Substitutions in a minibinder against an OmpA/MotB family protein

The target was an OmpA/MotB family protein from Sphingomonadales.

Target sequence: MLALREGAAKIARIRQLVEQRMAADRRLQRLMRQVRMVETSDGVQIDLVDDADFSMFALGTTILTDEARALLGLIGARIAQDRGRLAVRGHTDALPYRPGARVNNWSLSAGRAEATRQALLSEGVAAARFRRIEGVAETEPLIGGDPADPRNRRISILLAD

Starting minibinder: GKKYVRITAELPSGELYIVYVPLSAEVDDVVAFMGRFLRRQPGITEDEIKDALKEFAEIAKKLLAVEEDSDDDGIEYTVRVADVIIRLRNVRVN

Co-folded model of the target and the binder:
């Protein structure tokens, strides 16, 4: 008899609930392409990944786009039903920020992690579940070998056991 | 890996905030960031914030001036602001 691992079961439940909501809404289906879920030794890591056609935040800000709010709403509703602790990590690409403001990648990544926490709170995730809010700037690229790739901009949410 | 200043803030709730600041950062930008963080926290007076930011500025000057290729383990500094505990040290990140 094979036992399901807790992380794999969590991913399957997230996928199942998403599929139920997506049955009537192709926009939600398209937004889920920005979501990567990976089982790790610490729990399930949910990555919300930028690309050429999608951004979590307005350029150079900590303001969530409407698409990002919709995506966090979908994922947040499921996270609120879980009991595990949460960590939120903000990542940037390695390009210097350019619009003449004094905002740096390090401070931007920290502010974006906090904005994500606030969005999850508004979806009903209890404040006591958050253990770590981190801005790691460009130190942890998703796409090795291309520090400028927009997919390095992402929010990682760890749903711990 | 490159050297950073890791700043952590532990709230009385047990919640931990972490940021990695490159050695190229300006002290004034780090101080301003920490000021905005502290002003968001409940129960901290403006006088407490101003006193903490003076101490924080001196620590940031030391930690940001460290040479990139030194083999120093770096001292961990602690600044307590009301019930918030802030720790700062150099770290090397891959």
């Amino acid at each position: 008899m094979l036992a399901l691992r807790e992380g794999a079961a969590k991913i399957a439940r997230i996928r199942q609930l998403v599929e139920q909501r997506m049955a009537a809404d192709r926009r939600l289906q398209r937004l889920m392409r920005q979501v990567r879920m990976v089982e790790t030794s610490d729990g399930v890591q949910i990555d919300l990944v930028d690309d050429a056609d999608f951004s979590m935040f307005a350029l150079g800000t900590t303001i969530l786009t409407d698409e990002a709010r919709a995506l966090l709403g979908l994922i947040g509703a499921r996270i609120a039903q879980d009991r595990g602790r949460l960590a939120v990590r903000g990542h940037t690409d390695a390009l210097p920020y350019r619009p003449g403001a004094r905002v740096n990648n390090w401070s931007l990544s920290a502010g974006r992690a906090e904005a994500t926490r606030q969005a999850l709170l508004s979806e009903g995730v209890a404040a006591a579940r958050f253990r770590r809010i981190e801005g790691v700037a460009e130190t942890e690229p998703l796409i090795g070998g291309d520090p400028a790739d927009p997919r390095n901009r992402r929010i990682s949410i760890l749903l711990a056991d | 890996g490159k050297k950073y200043v890791r700043i952590t803030a532990e709230l009385p709730s047990g919640e931990l905030y972490i940021v990695y600041v490159p050695l190229s950062a300006e002290v004034d930008d780090v101080v301003a960031f920490m000021g905005r963080f502290l002003r968001r926290q409940p129960g901290i007076t403006e006088d407490e914030i101003k006193d903490a930011l003076k101490e924080f500025a001196e620590i940031a000057k030391k930690l940001l001036a460290v040479e990139e290729d030194s083999d120093d383990d770096g001292i961990e500094y602690t600044v307590r602001v009301a019930d918030v505990i802030i720790r700062l040290r150099n770290v090397r990140v891959n």

All structures and binding effects here were computed, not measured, and the predictions may be mistaken.

The first trial, A25M, scored far below the baseline, meaning the best design so far, which here was the starting one. The binder's Ala25 sat in a loop and only grazed the target's Trp106. With methionine there, the complex could not be modelled reliably. A small side chain beside a bulky tryptophan may have left little room for anything longer.

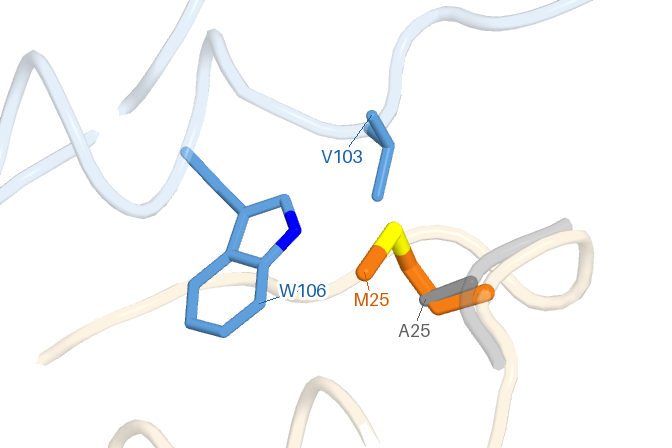
A25M near the target's Val103 and Trp106, with the old side chain in gray, the new one in orange and target residues in blue. These views use one predicted model apiece and draw its polar contacts as dashes; only those that persist from model to model count as bonds in the text.

E26Q, at the next loop position, scored about level with the baseline and was not kept. Neither the glutamate nor its neutral counterpart, glutamine, made lasting contact with the target. A salt bridge appeared between the binder's Asp29 and the target's Arg102, but brought no net benefit.

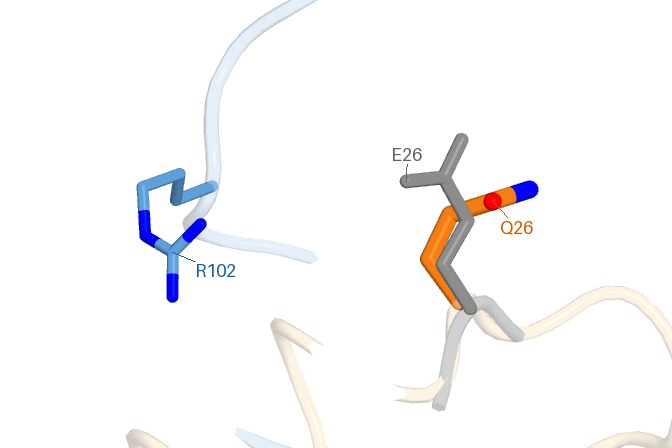
E26Q and the target's Arg102.

Y4P was predicted to diminish binding sharply. Tyr4, in the binder's first strand, had rested against the target's Thr139, and the proline variant had no dependable placement. Proline removes both the aromatic ring and a backbone hydrogen bond donor, so the cause could have been the missing contact, a disrupted strand, or both.

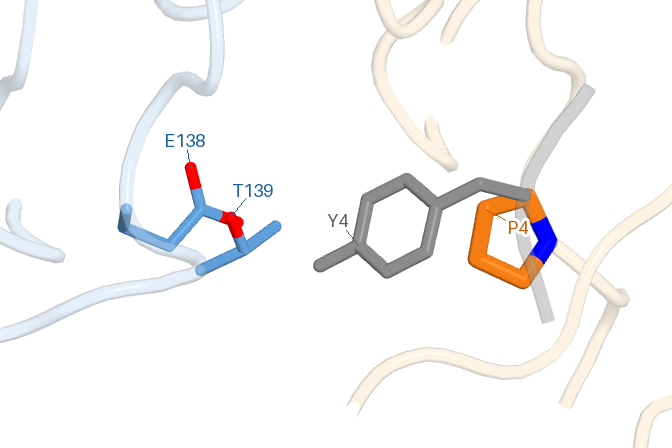
Y4P laid onto the baseline's pose, with the target's Glu138 and Thr139.

In the fourth trial, I18V scored below the baseline. Ile18 lay in the binder's second strand, where its backbone hydrogen-bonded to the target's Ile133 and Gly135, pairing the two proteins strand to strand. It also leaned on the target's Glu134. Valine kept all of this, but elsewhere the binder's Tyr20 lost touch with the target's Val136, and the binder's Val93 with the target's Thr139. The smaller side chain perhaps let that end of the interface loosen.

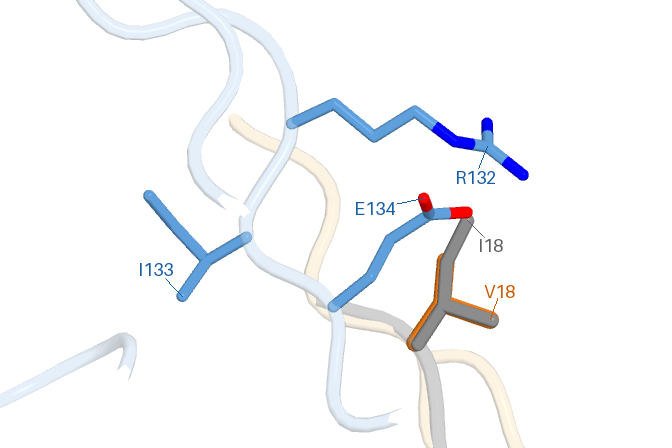
I18V beside the target's Arg132, Ile133 and Glu134.

A large drop in predicted binding followed F33L. From the binder's first helix, Phe33 had covered Trp106, Ser107 and Ala110 on a target helix. Leucine left the binding arrangement uncertain. Although it is also hydrophobic, it lacks the broad, flat ring that probably suited this patch.

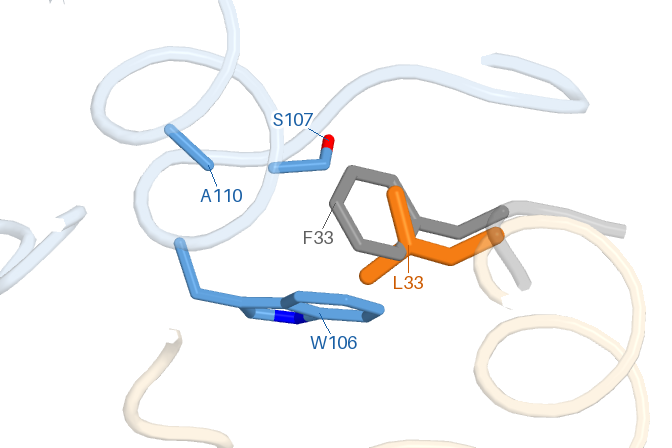
F33L with the target's Trp106, Ser107 and Ala110.

A25R scored far below the baseline. Alanine's light touch on the target's Trp106 gave way to a complex that could not be predicted with any assurance. Arginine and methionine differ in charge but are both long, which suggested that size was the problem at this binder position.

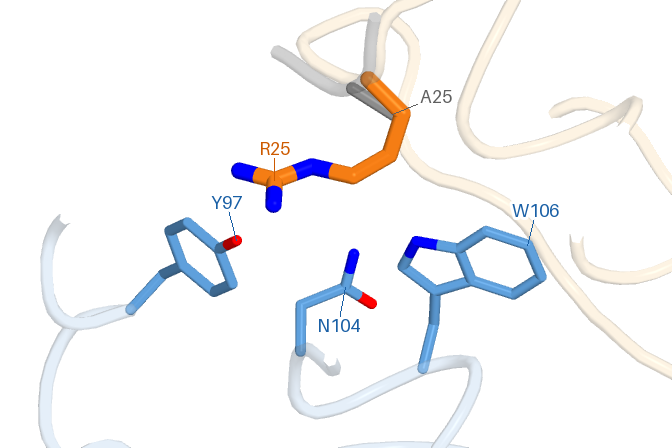
A25R near the target's Tyr97, Asn104 and Trp106.

The seventh trial, V21M, was predicted to diminish binding greatly. Val21, in the binder's second strand, nestled against the target's Trp106, as did the binder's Val19, Pro22, Val30 and Phe33. No trustworthy complex emerged with methionine, whose longer, flexible chain may have crowded this hydrophobic cluster.

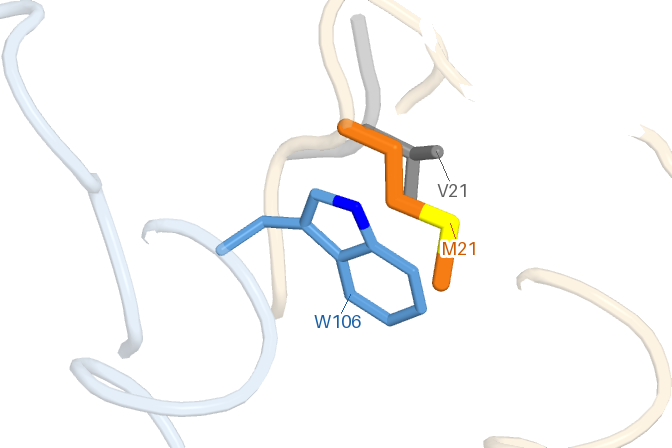
V21M next to the target's Trp106.

With L16Y, the design again scored far below the baseline. The binder's Leu16 extended the strand pairing through backbone hydrogen bonds to the target's Arg131 and Ile133, and lay against the target's Arg132. The tyrosine variant could not be placed with certainty. Tyrosine can make the same backbone bonds, so its larger, stiffer side chain was the likelier obstacle.

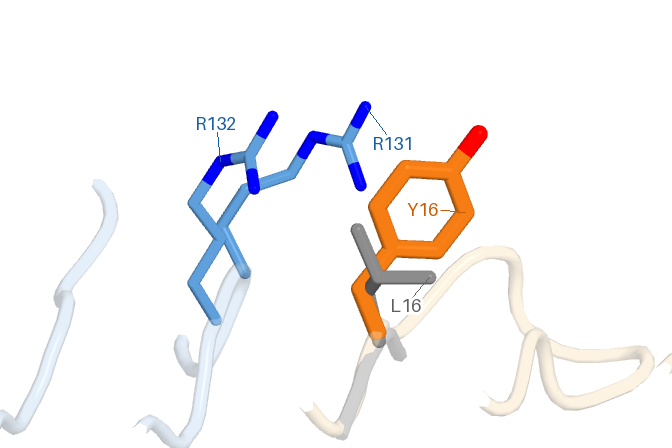
L16Y beside the target's Arg131 and Arg132.

Y17L, one step along the strand, was also predicted to diminish binding severely. The binder's Tyr17 had donated a hydrogen bond to the target's Glu114 while pressing against the target's Ile133. With leucine, the model offered no convincing complex. Leucine keeps the hydrophobic character but has neither the reach nor the hydroxyl, so this site seemed to call for a side chain that serves polar and nonpolar partners at once.

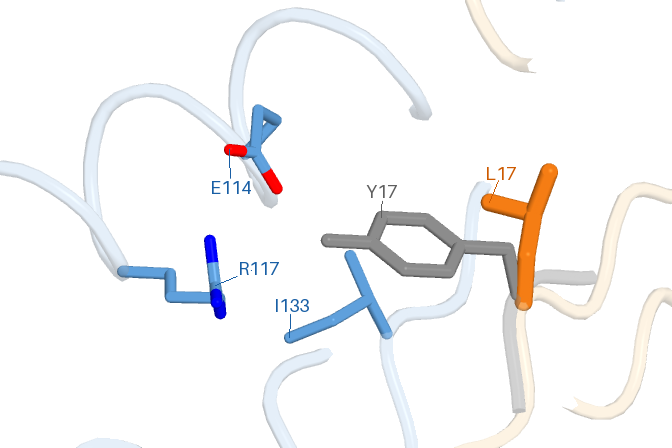
Y17L with the target's Glu114, Arg117 and Ile133.

The tenth trial, I18E, scored far below the baseline, a steeper fall than valine had caused. Where the binder's isoleucine had paired with the target's strand and touched Glu134, glutamate yielded no reliable arrangement. Putting a negative charge beside the target's own glutamate plausibly caused repulsion, and it also removed nonpolar surface.

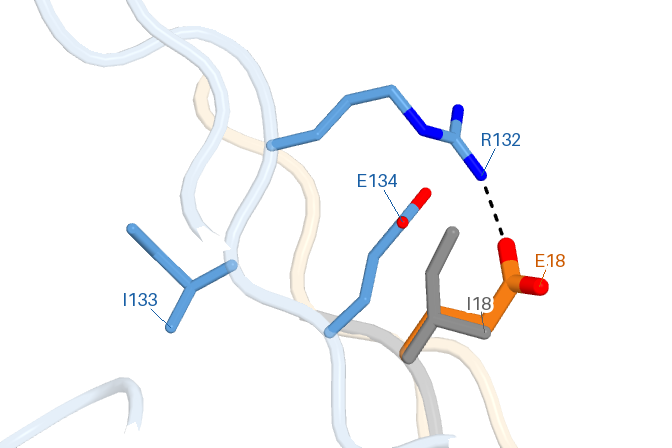
I18E beside the target's Arg132, Ile133 and Glu134.

Predicted binding fell a long way with V21L. The binder's valine had fitted against the target's Trp106, whereas the leucine variant's position on the target was unresolved. Like methionine, leucine is longer than valine and lacks its strand-favoring branch next to the backbone. Shape apparently mattered here as well as hydrophobicity.

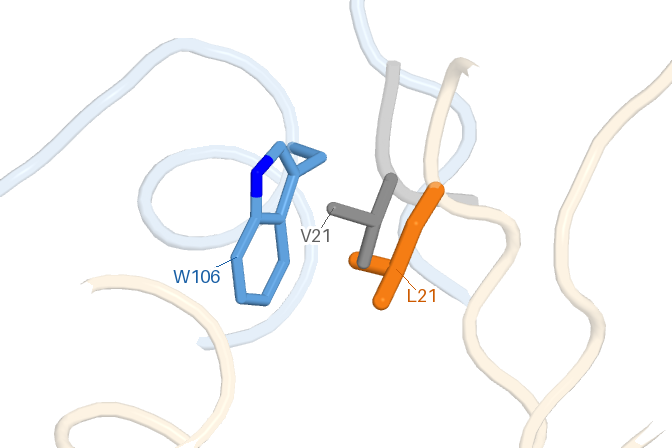
V21L next to the target's Trp106.

F33V scored far below the baseline, with no credible model of the complex. Valine is much smaller than phenylalanine and probably could not reach from the binder's helix across the target's Trp106, Ser107 and Ala110. It is also less suited to a helix.

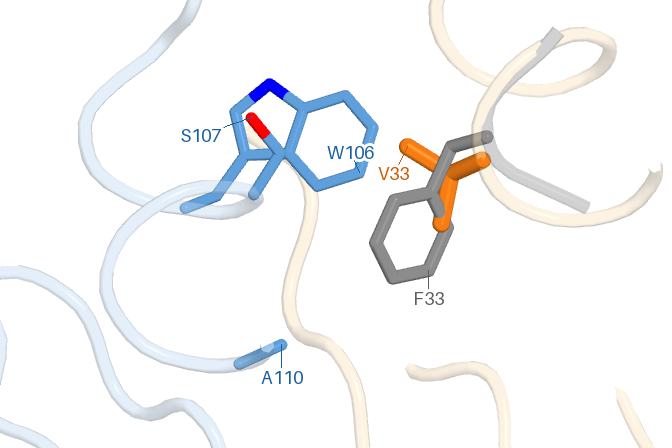
F33V laid onto the baseline's pose, with the target's Trp106, Ser107 and Ala110.

F33R was likewise predicted to diminish binding heavily, and the docking was again uncertain. Arginine has ample length, but would bring a charge to the largely nonpolar patch around the target's Trp106. Since neither it nor the two smaller hydrophobic residues could stand in for the binder's Phe33, the aromatic ring looked like the important feature.

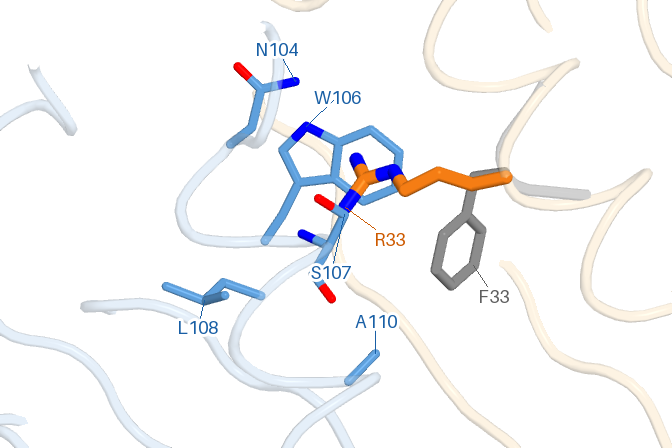
F33R laid onto the baseline's pose, with the target's Asn104, Trp106, Ser107, Leu108 and Ala110.

In the fourteenth trial, I75E scored far above the baseline and was carried forward. This position lay in a binder loop, and neither isoleucine nor glutamate held any persistent contact with the target, so its contacts did not explain the gain. One possibility is that a charged side chain suited the loop better than a hydrophobic one and helped the binder's own fold.

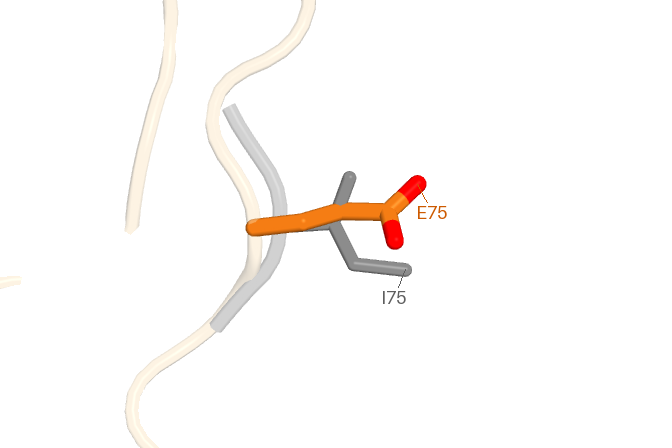
I75E, with no target residue close enough to be drawn.

E15L, added on top of I75E, was predicted to boost binding and became the new baseline. The binder's Glu15, in the second strand, had formed a salt bridge with the target's Arg117 in the starting design, but in the I75E baseline it touched only the target's Phe130. Leucine lay against the target's Arg117, Phe130 and Arg131, and the binder's Tyr17 now also nestled against the target's Glu114. Arginine has a nonpolar stem, so these arginines and the phenylalanine could plausibly offer leucine a hydrophobic seat.

The gain came despite losses elsewhere. The binder's Tyr4 gave up a hydrogen bond to the target's Glu138, the binder's Gly14 lost a backbone hydrogen bond to the target's Arg131, and the binder's Val93 no longer reached the target's Thr139.

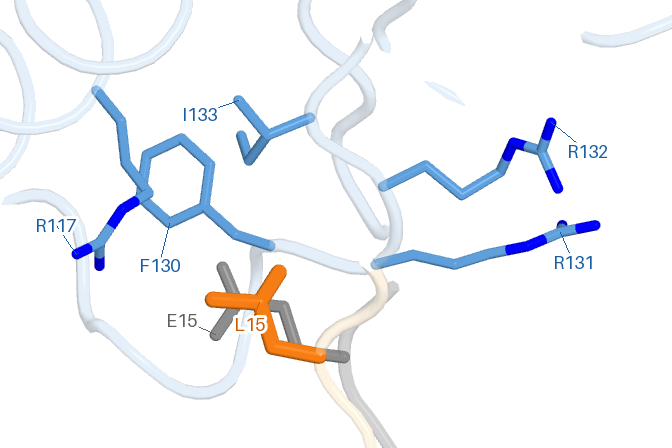
E15L with the target's Arg117, Phe130, Arg131, Arg132 and Ile133.

I18F scored about the same as this baseline and was not adopted. Phenylalanine preserved the backbone bonds to the target's Ile133 and Gly135 and the contact with Glu134. The binder's Tyr4 regained its hydrogen bond to the target's Glu138, and the binder's Val93 met the target's Thr139 again, without a clear payoff. Taken with the valine and glutamate results, this suggested that position 18 needed a nonpolar side chain at least as large as isoleucine.

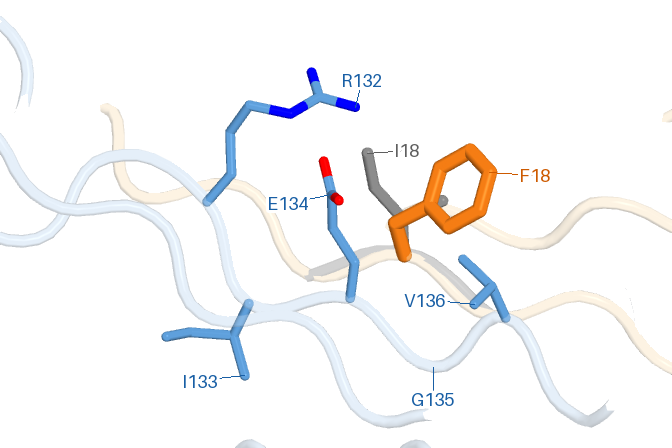
I18F alongside the target's strand from Arg132 to Gly135 and the adjoining Val136.

The best design overall carried I75E and E15L. It scored far above the starting design, and its interface was predicted with confidence.

Final minibinder: GKKYVRITAELPSGLLYIVYVPLSAEVDDVVAFMGRFLRRQPGITEDEIKDALKEFAEIAKKLLAVEEDSDDDGEEYTVRVADVIIRLRNVRVN

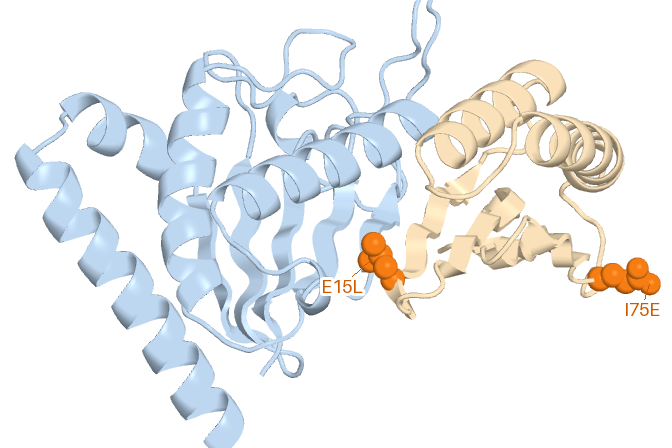
The whole final complex, with the target in pale blue, the binder in pale orange and the side chains that differ from the start as orange spheres.

For this target, the predictions favored a binder strand that paired, through Leu16, Ile18 and Tyr20, with the backbone of the target's Arg131, Ile133 and Gly135. Along that binder strand they preferred leucine at 15 and 16, isoleucine or phenylalanine at 18, and tyrosine at 17, which in the final design hydrogen-bonded to the target's Glu114 and Arg117. They also favored a close hydrophobic fit around the target's Trp106, with the binder supplying a small alanine at 25, a compact valine at 21 and an aromatic ring at 33, supported by Val19, Pro22 and Val30. The binder's Tyr4 was best left against the target's Thr139, and away from the interface glutamate was preferred to isoleucine at 75.

The binder changes to avoid, by these predictions, were longer side chains at 21 or 25, tyrosine at 16, loss of the ring at 17 or 33, proline at 4, and a smaller or negatively charged residue at 18.